User: The target is ATP-dependent dethiobiotin synthetase BioD from Nonlabens.

Target sequence: MNSYFITGIGTDVGKTVAAAIVTKALNADYWKPIQSGLTETDRGTLHELLPDFKGTFHPEAYRLKTPMSPHKAAEIDGVEIKLDQIKRPETSKNIVVEGAGGLMVPINKEHTITDLILPTDKIILVSSGYLGSINHTLLSIAYLKSRGLKCAGIIYNHVDLDGTIEIIEQMSGIPTIGHMEKHDQITPRLVADYAVQFQQNLEAL

Starting minibinder: SLTLEEEFDMLDEMSMMIDDMFDRLNANAAARPDGEASPEDQQLKETARAMRRWVQAQMAETQARMAQ

This is the structural model for those sequences.
């Protein structure tokens, strides 16, 4: 039984789709510790993308009504997010834990998403293609090192620029798990196909 | 592509990472018997300095475009 922490270089880089792929590939449970905005939740997206799911979608530790970053949403909702109340679900299966936004996203006045990561987590970083994304990816890896943590692997989402993945591998030494192409729509079949493609690399982490 | 505000928010998050890196690496060095950063931590500090210069330049450029 292994735990996998899905984080991203920033907001909207494809963490939830990546989490679905990893959950499928590893026959894992899923947990989003802090959900902001309840109209469309990431757990709900997992249900839609994994219709044959056999594991557990664990209840969130915090469900915030306001669809903003965790600290801001909690402030507006009148909720105090306490790190010691965010406890990992007990399970005998692999578990995929999905973060919110990037590593420095605050959850309260003292803590960020990074503080949710356990030393035993296999950290998966989701990167996407935009101006500055190479620097942001390399910085995220260096930041984890400065925290005594290690990025186990990177999933790339729509990274079209030639040589980007190669230079990140060469400079960071962090293996590539896989690359998701740009798609008009993400379907359960597409997630299952990526799960097959990424499986060997995920198992080697 | 990112809007100008989204770009600035990304750069601000990178700036916060860099500041936290320096705080932690300086604390690591202060906790060592000789008070000096390890070779590995010194390399991380050099990386952080280079990235800070890049981030600061990009933030200035983005702020100038937002003022237009």
């Amino acid at each position: 039984m292994n735990s996998y922490f899905i984080t991203g270089i920033g907001t909207d880089v494809g963490k939830t789709v990546a989490a679905a792929i990893v959950t499928k590939a590893l026959n894992a449970d899923y947990w989003k510790p802090i959900q902001s905005g309840l109209t469309e939740t990431d757990r709900g997206t997992l249900h839609e993308l994994l219709p044959d799911f056999k594991g557990t979608f664990h209840p969130e530790a915090y469900r915030l009504k306001t669809p903003m970053s965790p600290h801001k949403a909690a402030e507006i909702d009148g909720v105090e997010i306490k790190l010691d109340q965010i406890k990992r679900p007990e399970t005998s299966k692999n578990i995929v834990v999905e973060g919110a936004g990037g590593l420095m996203v605050p959850i309260n006045k003292e803590h960020t998403i990074t503080d949710l990561i356990l030393p035993t987590d296999k950290i998966i970083l989701v990167s996407s293609g935009y101006l500055g994304s190479i620097n942001h990816t390399l910085l995220s890896i260096a930041y984890l090192k400065s925290r005594g943590l290690k990025c186990a692997g990177i999933i790339y989402n729509h990274v079209d620029l030639d040589g980007t993945i190669e230079i990140i591998e060469q400079m960071s030494g962090i293996p590539t798990i896989g690359h998701m192409e740009k798609h008009d729509q993400i379907t359960p079949r597409l997630v299952a196909d990526y799960a097959v493609q990424f499986q060997q690399n995920l198992e080697a982490l | 592509s990112l809007t100008l505000e989204e770009e600035f928010d990304m750069l601000d998050e990178m700036s916060m990472m860099i500041d936290d890196m320096f705080d932690r690496l300086n604390a690591n060095a202060a906790a060592r018997p000789d008070g000096e950063a390890s070779p590995e931590d010194q390399q991380l500090k050099e990386t952080a300095r280079a990235m800070r210069r890049w981030v600061q330049a990009q933030m200035a450029e983005t702020q100038a475009r937002m003022a237009q």

All structures and effects here come from comparing computed predictions, not from measurements.

Binder M17 touches target L103, M104, L139 and Y143, and binder R24 lies against target R147. Is M17→W/R24→Q favourable for binding?

Advisor: No, it is predicted to be unfavourable. The mutant has no reliable placement on the target. Tryptophan may be too bulky for the space methionine fills, though the two edits cannot be judged separately.

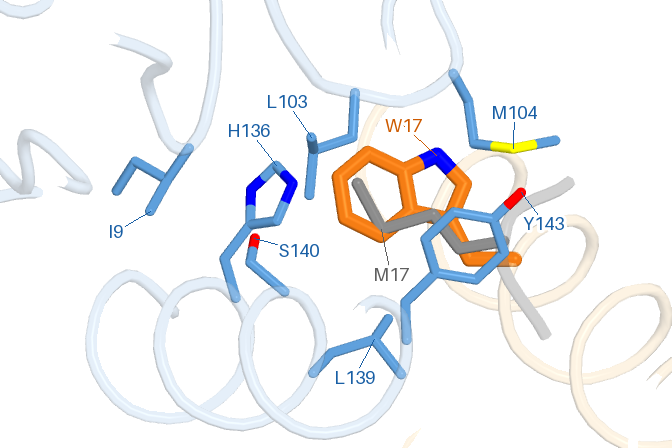
M17→W near target L103, M104, L139 and Y143, with the old side chain gray, the new one orange and target residues blue. These views use one predicted model apiece and draw its polar contacts as dashes; some don't hold up in repeat predictions, and the text doesn't count them.

User: Binder M14 contacts target N135, H136 and L139, while L44 meets target A142 and K145. Is M14→Y/L44→V likely to harm binding?

Advisor: Yes, harm is predicted, and the binding arrangement becomes uncertain. A rigid tyrosine may crowd the target helix, or the shorter valine may fall short of it.

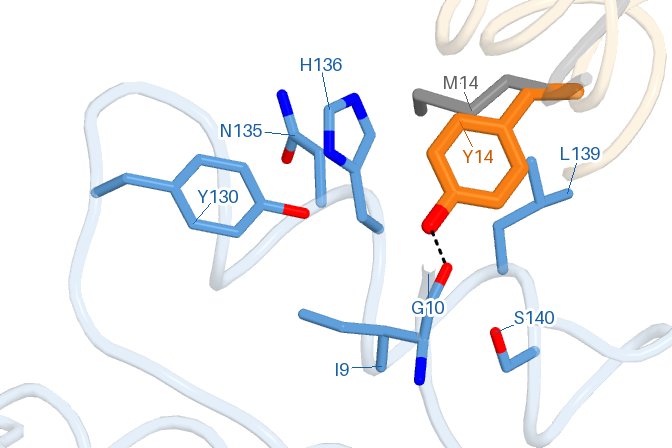
M14→Y beside target N135, H136 and L139.

User: Binder M10 rests on target Y130 and H136; T47 and A67 have no stable contacts. Does M10→R/T47→F/A67→N bind more poorly, as my colleague thinks?

Advisor: No, predicted binding is far stronger, and this becomes the current lead. R10 keeps both contacts and hydrogen-bonds to target Y130 and the T11 backbone. F47 settles against target L138, L139 and A142, while N67 stays uninvolved. Binder L44 gains target S146, and M51 trades target L138 for N135. The hydrogen bonds and added nonpolar packing could both contribute.

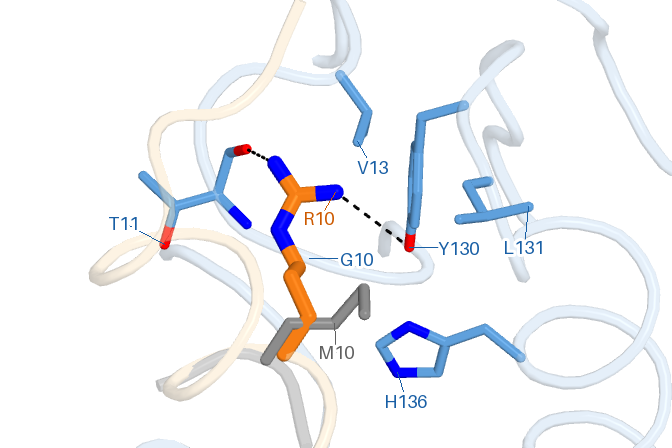
M10→R among target T11, Y130 and H136.

User: Binder E13 grazes target I9, G10, M104 and H136. M17 sits among target L103, M104, L139, S140 and Y143, and F47 covers the patch just described. Would E13→K/M17→L/F47→W make the binder better?

Advisor: Probably not; it looks far worse in the prediction. The binder sits differently, with none of the three holding a contact. The charge reversal or either reshaped hydrophobic side chain could be responsible.

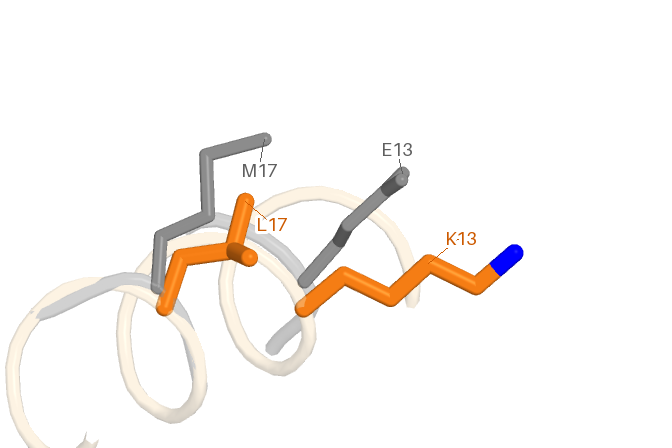
M17→L and E13→K, with the old binder laid onto the new pose.

User: Binder M17 and D20 both touch target Y143, D20 with a hydrogen bond. Say what M17→H/D20→W does to the interaction.

Advisor: It greatly loosens the modelled interaction. The binder shifts, and neither new residue engages the target. Histidine may be too polar for methionine's site, and tryptophan cannot accept a hydrogen bond as aspartate does.

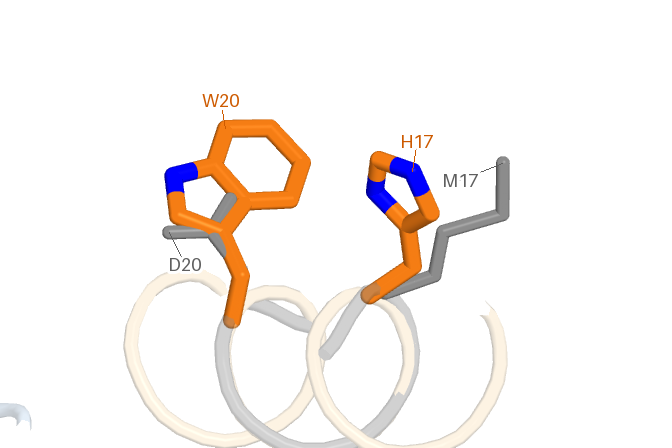
M17→H and D20→W, with the old binder superimposed on the new pose.

User: Binder E7 only brushes target L131, while M17 occupies the site around target M104 and L139. Will the target be bound less tightly after E7→L/M17→L?

Advisor: Yes, less tightly, by prediction. The pose changes and neither leucine makes a lasting contact. Branched leucine may fit position 17 less well than flexible methionine, although that edit is not isolated.

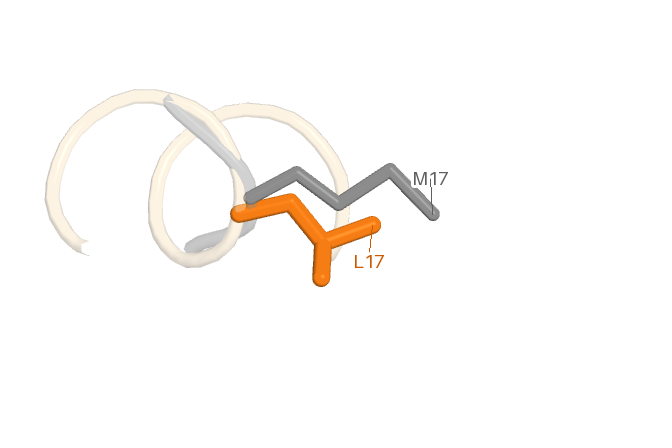
M17→L, with the old binder overlaid on the new pose.

User: Binder E13 skims the target near M104, M21 contacts target A142, Y143 and S146, and L25 also meets S146. Is E13→Y/M21→L/L25→Y favourable?

Advisor: No, it is computed to be strongly unfavourable. The binder is repositioned, leaving all three without stable contacts. Losing methionine's reach or adding two large rings might spoil the fit.

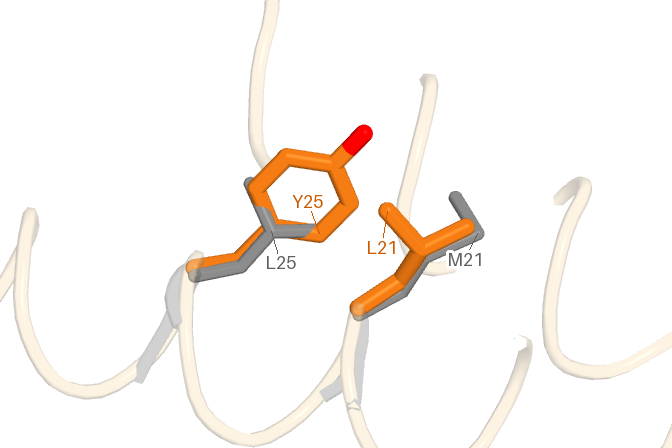
M21→L and L25→Y, with the old binder laid onto the new pose.

User: Binder D20 touches and hydrogen-bonds to target Y143. Is D20→N likely to be harmful?

Advisor: Yes, it is expected to be very harmful, and no dependable pose emerges. Asparagine is similar in size but neutral, which suggests that the carboxylate matters, perhaps as a stronger acceptor for Y143 and a counter-charge to nearby target R147.

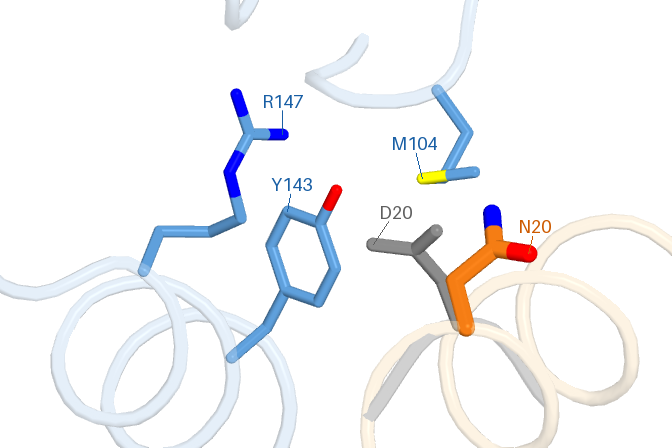
D20→N laid onto the earlier pose, near target M104, Y143 and R147.

User: Binder Q63 has no consistent target contact. My colleague expects Q63→R to bind more poorly than the current lead. Is that so?

Advisor: No, it is predicted to bind more strongly, and it becomes the current lead. R63 has no consistent partner either, so the contacts do not explain the gain.

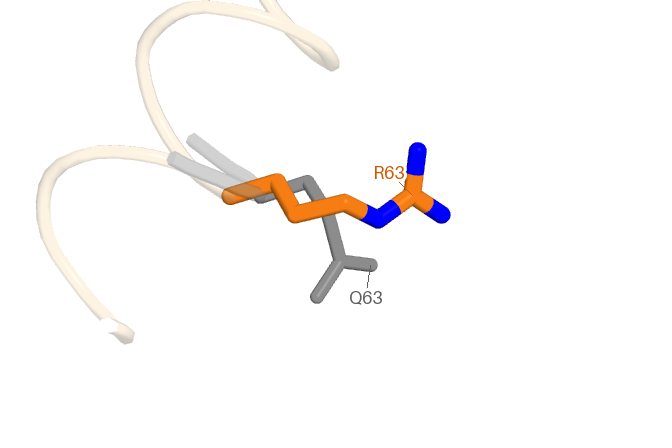
Q63→R, with no target residue close enough to draw.

User: Binder R10 touches target G10, Y130 and H136, hydrogen-bonding to Y130 and the T11 backbone, while D20 bonds to target Y143. Would R10→F/D20→M improve the binder?

Advisor: Probably not; predicted binding is far worse. The mutant cannot be placed with confidence. Both replacements are nonpolar, so they probably forfeit the hydrogen bonds at both sites.

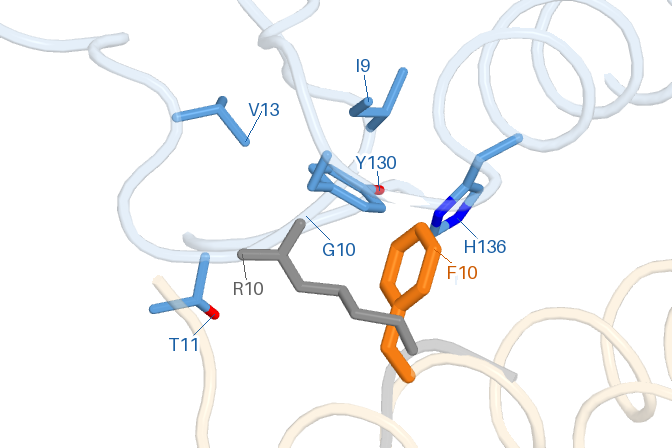
R10→F laid onto the earlier pose, near target T11, Y130 and H136.

User: Binder R24 lies against target R147, another positive charge. Say what R24→Y does to the interaction.

Advisor: It loosens the predicted interaction sharply, leaving the pose unresolved. Removing the like charge is apparently not enough, and tyrosine's large ring may fit poorly here.

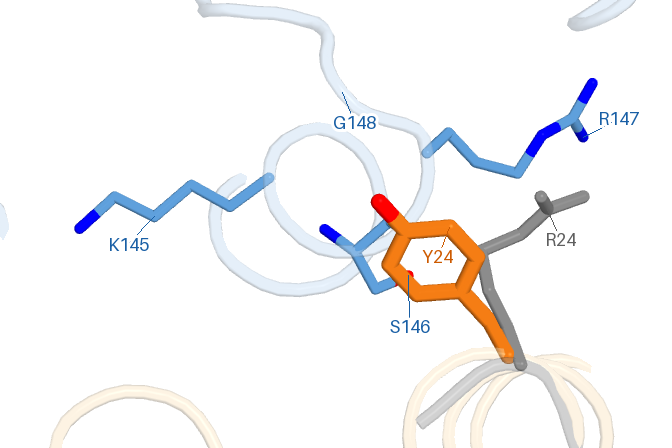
R24→Y laid onto the earlier pose, beside target S146 and R147.

User: Binder R10 hydrogen-bonds to target T11 and Y130, and F47 covers target L138, L139 and A142. Will binding be less tight after R10→M/F47→L?

Advisor: Yes, much less tight in the model. M10 touches target Y130 and H136 without hydrogen bonds, and L47 only grazes target A142. Both losses plausibly count.

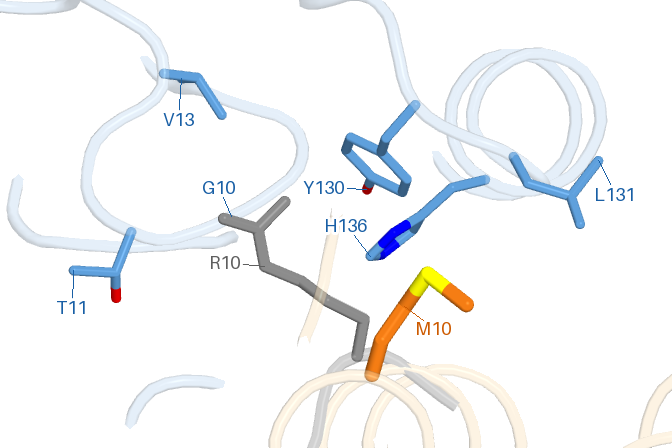
R10→M among target T11, Y130 and H136.

User: Binder L25 touches target S146. Is L25→M favourable?

Advisor: It is predicted to be neutral, so the current lead keeps L25. M25 has no regular contact, suggesting that this peripheral interaction contributes little.

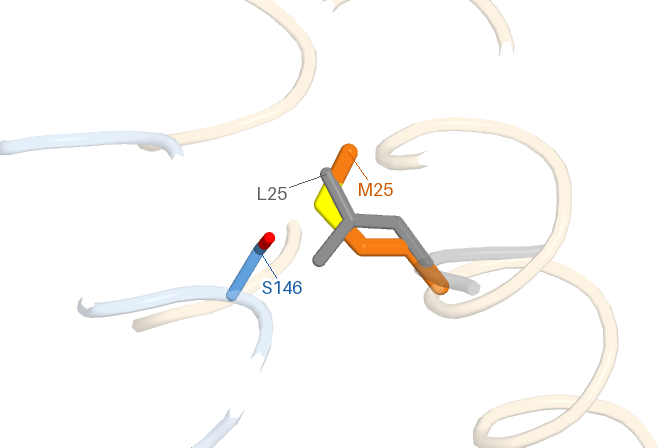
L25→M beside target S146.

User: Binder M16 rests on target M104, and L44 on target A142 and K145. Is M16→Y/L44→R likely to be harmful?

Advisor: Yes, the predicted harm is large, with no trustworthy pose. Arginine may be repelled by target K145, or tyrosine may crowd target M104.

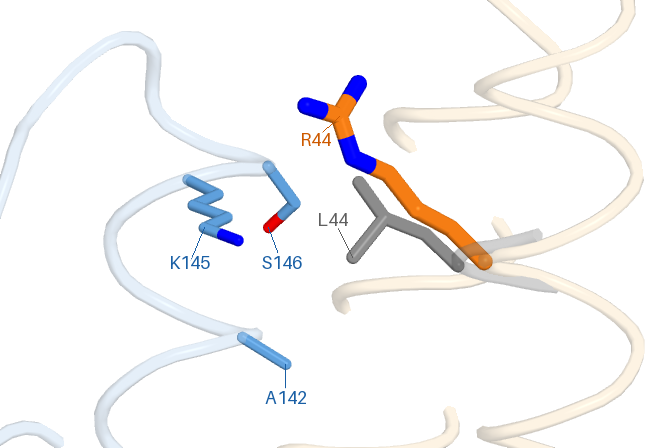
L44→R laid onto the earlier pose, near target A142, K145 and S146.

User: Binder E13 now contacts target M104, and R24 still adjoins target R147. Does E13→M/R24→H bind more poorly, as my colleague suspects?

Advisor: No, modelled binding is stronger, making this the current lead. M13 reaches target M104 and V105, H24 hydrogen-bonds to target R147, and binder D20 gains a salt bridge to that arginine. Wider hydrophobic contact and relief of charge repulsion may both help.

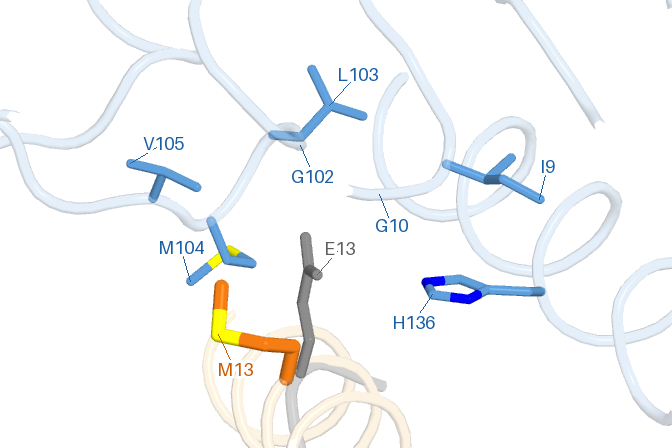
E13→M near target L103, M104 and V105.

User: Binder M14 touches target N135, H136 and L139; D20 engages target M104, Y143 and R147; and W54 meets target G132 and N135. Would M14→I/D20→V/W54→L make the binder better?

Advisor: Probably not; the prediction is far worse and offers no clear placement. Valine cannot make aspartate's polar bonds, and the other edits may weaken packing around target N135.

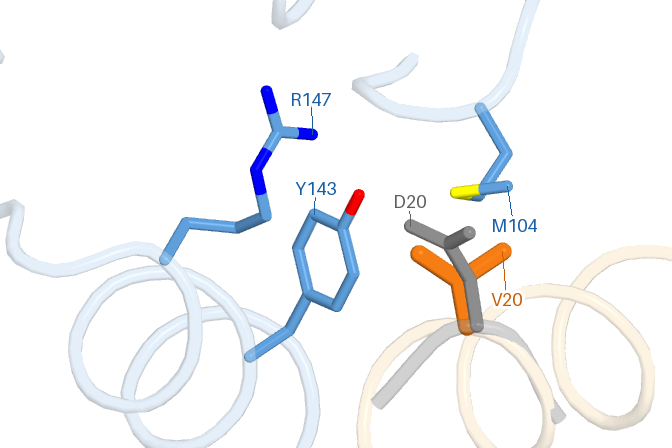
D20→V laid onto the earlier pose, near target M104, Y143 and R147.

User: Which design is best overall, and what does this target want?

Advisor: The best carries M10→R/E13→M/R24→H/T47→F/Q63→R/A67→N. It is predicted to bind far better than the starting design, with a confidently modelled interface.

Final sequence: SLTLEEEFDRLDMMSMMIDDMFDHLNANAAARPDGEASPEDQQLKEFARAMRRWVQAQMAETRARMNQ

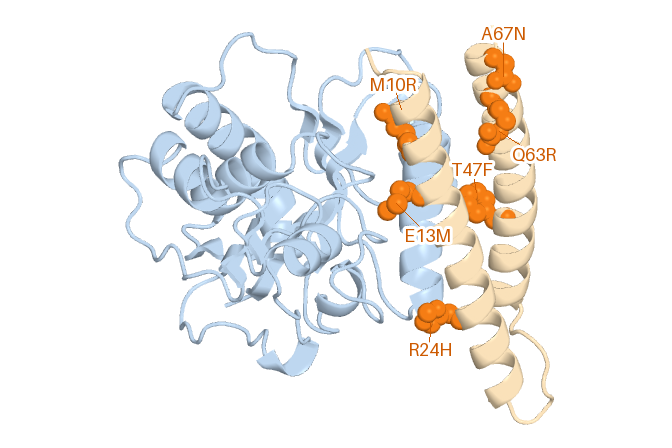
The final complex, with the target pale blue, the binder pale orange and side chains that differ from the start as orange spheres.

The predictions favour a hydrophobic face against the target helix around L139, A142 and Y143. The binder's first helix supplies M14, M17, I18 and M21, and its second adds L44, F47, M51 and W54. Binder M13 and M17 extend this face onto the target loop around M104.

Around that core, they favour specific polar partners. The clearest is binder D20, which pairs with target Y143 and R147 and does not tolerate even asparagine. Histidine at 24 and arginine at 10 also appear suitable, although each arrives with other edits, and in the final model R10 retains only its packing against target Y130. Arginine at 63 is favoured without an evident contact.

The predictions argue against losing the carboxylate at 20 or placing tyrosine at 24. Less certainly, since the evidence comes from combined edits, they favour keeping flexible methionines at 14, 17 and 21, phenylalanine at 47 and leucine at 44.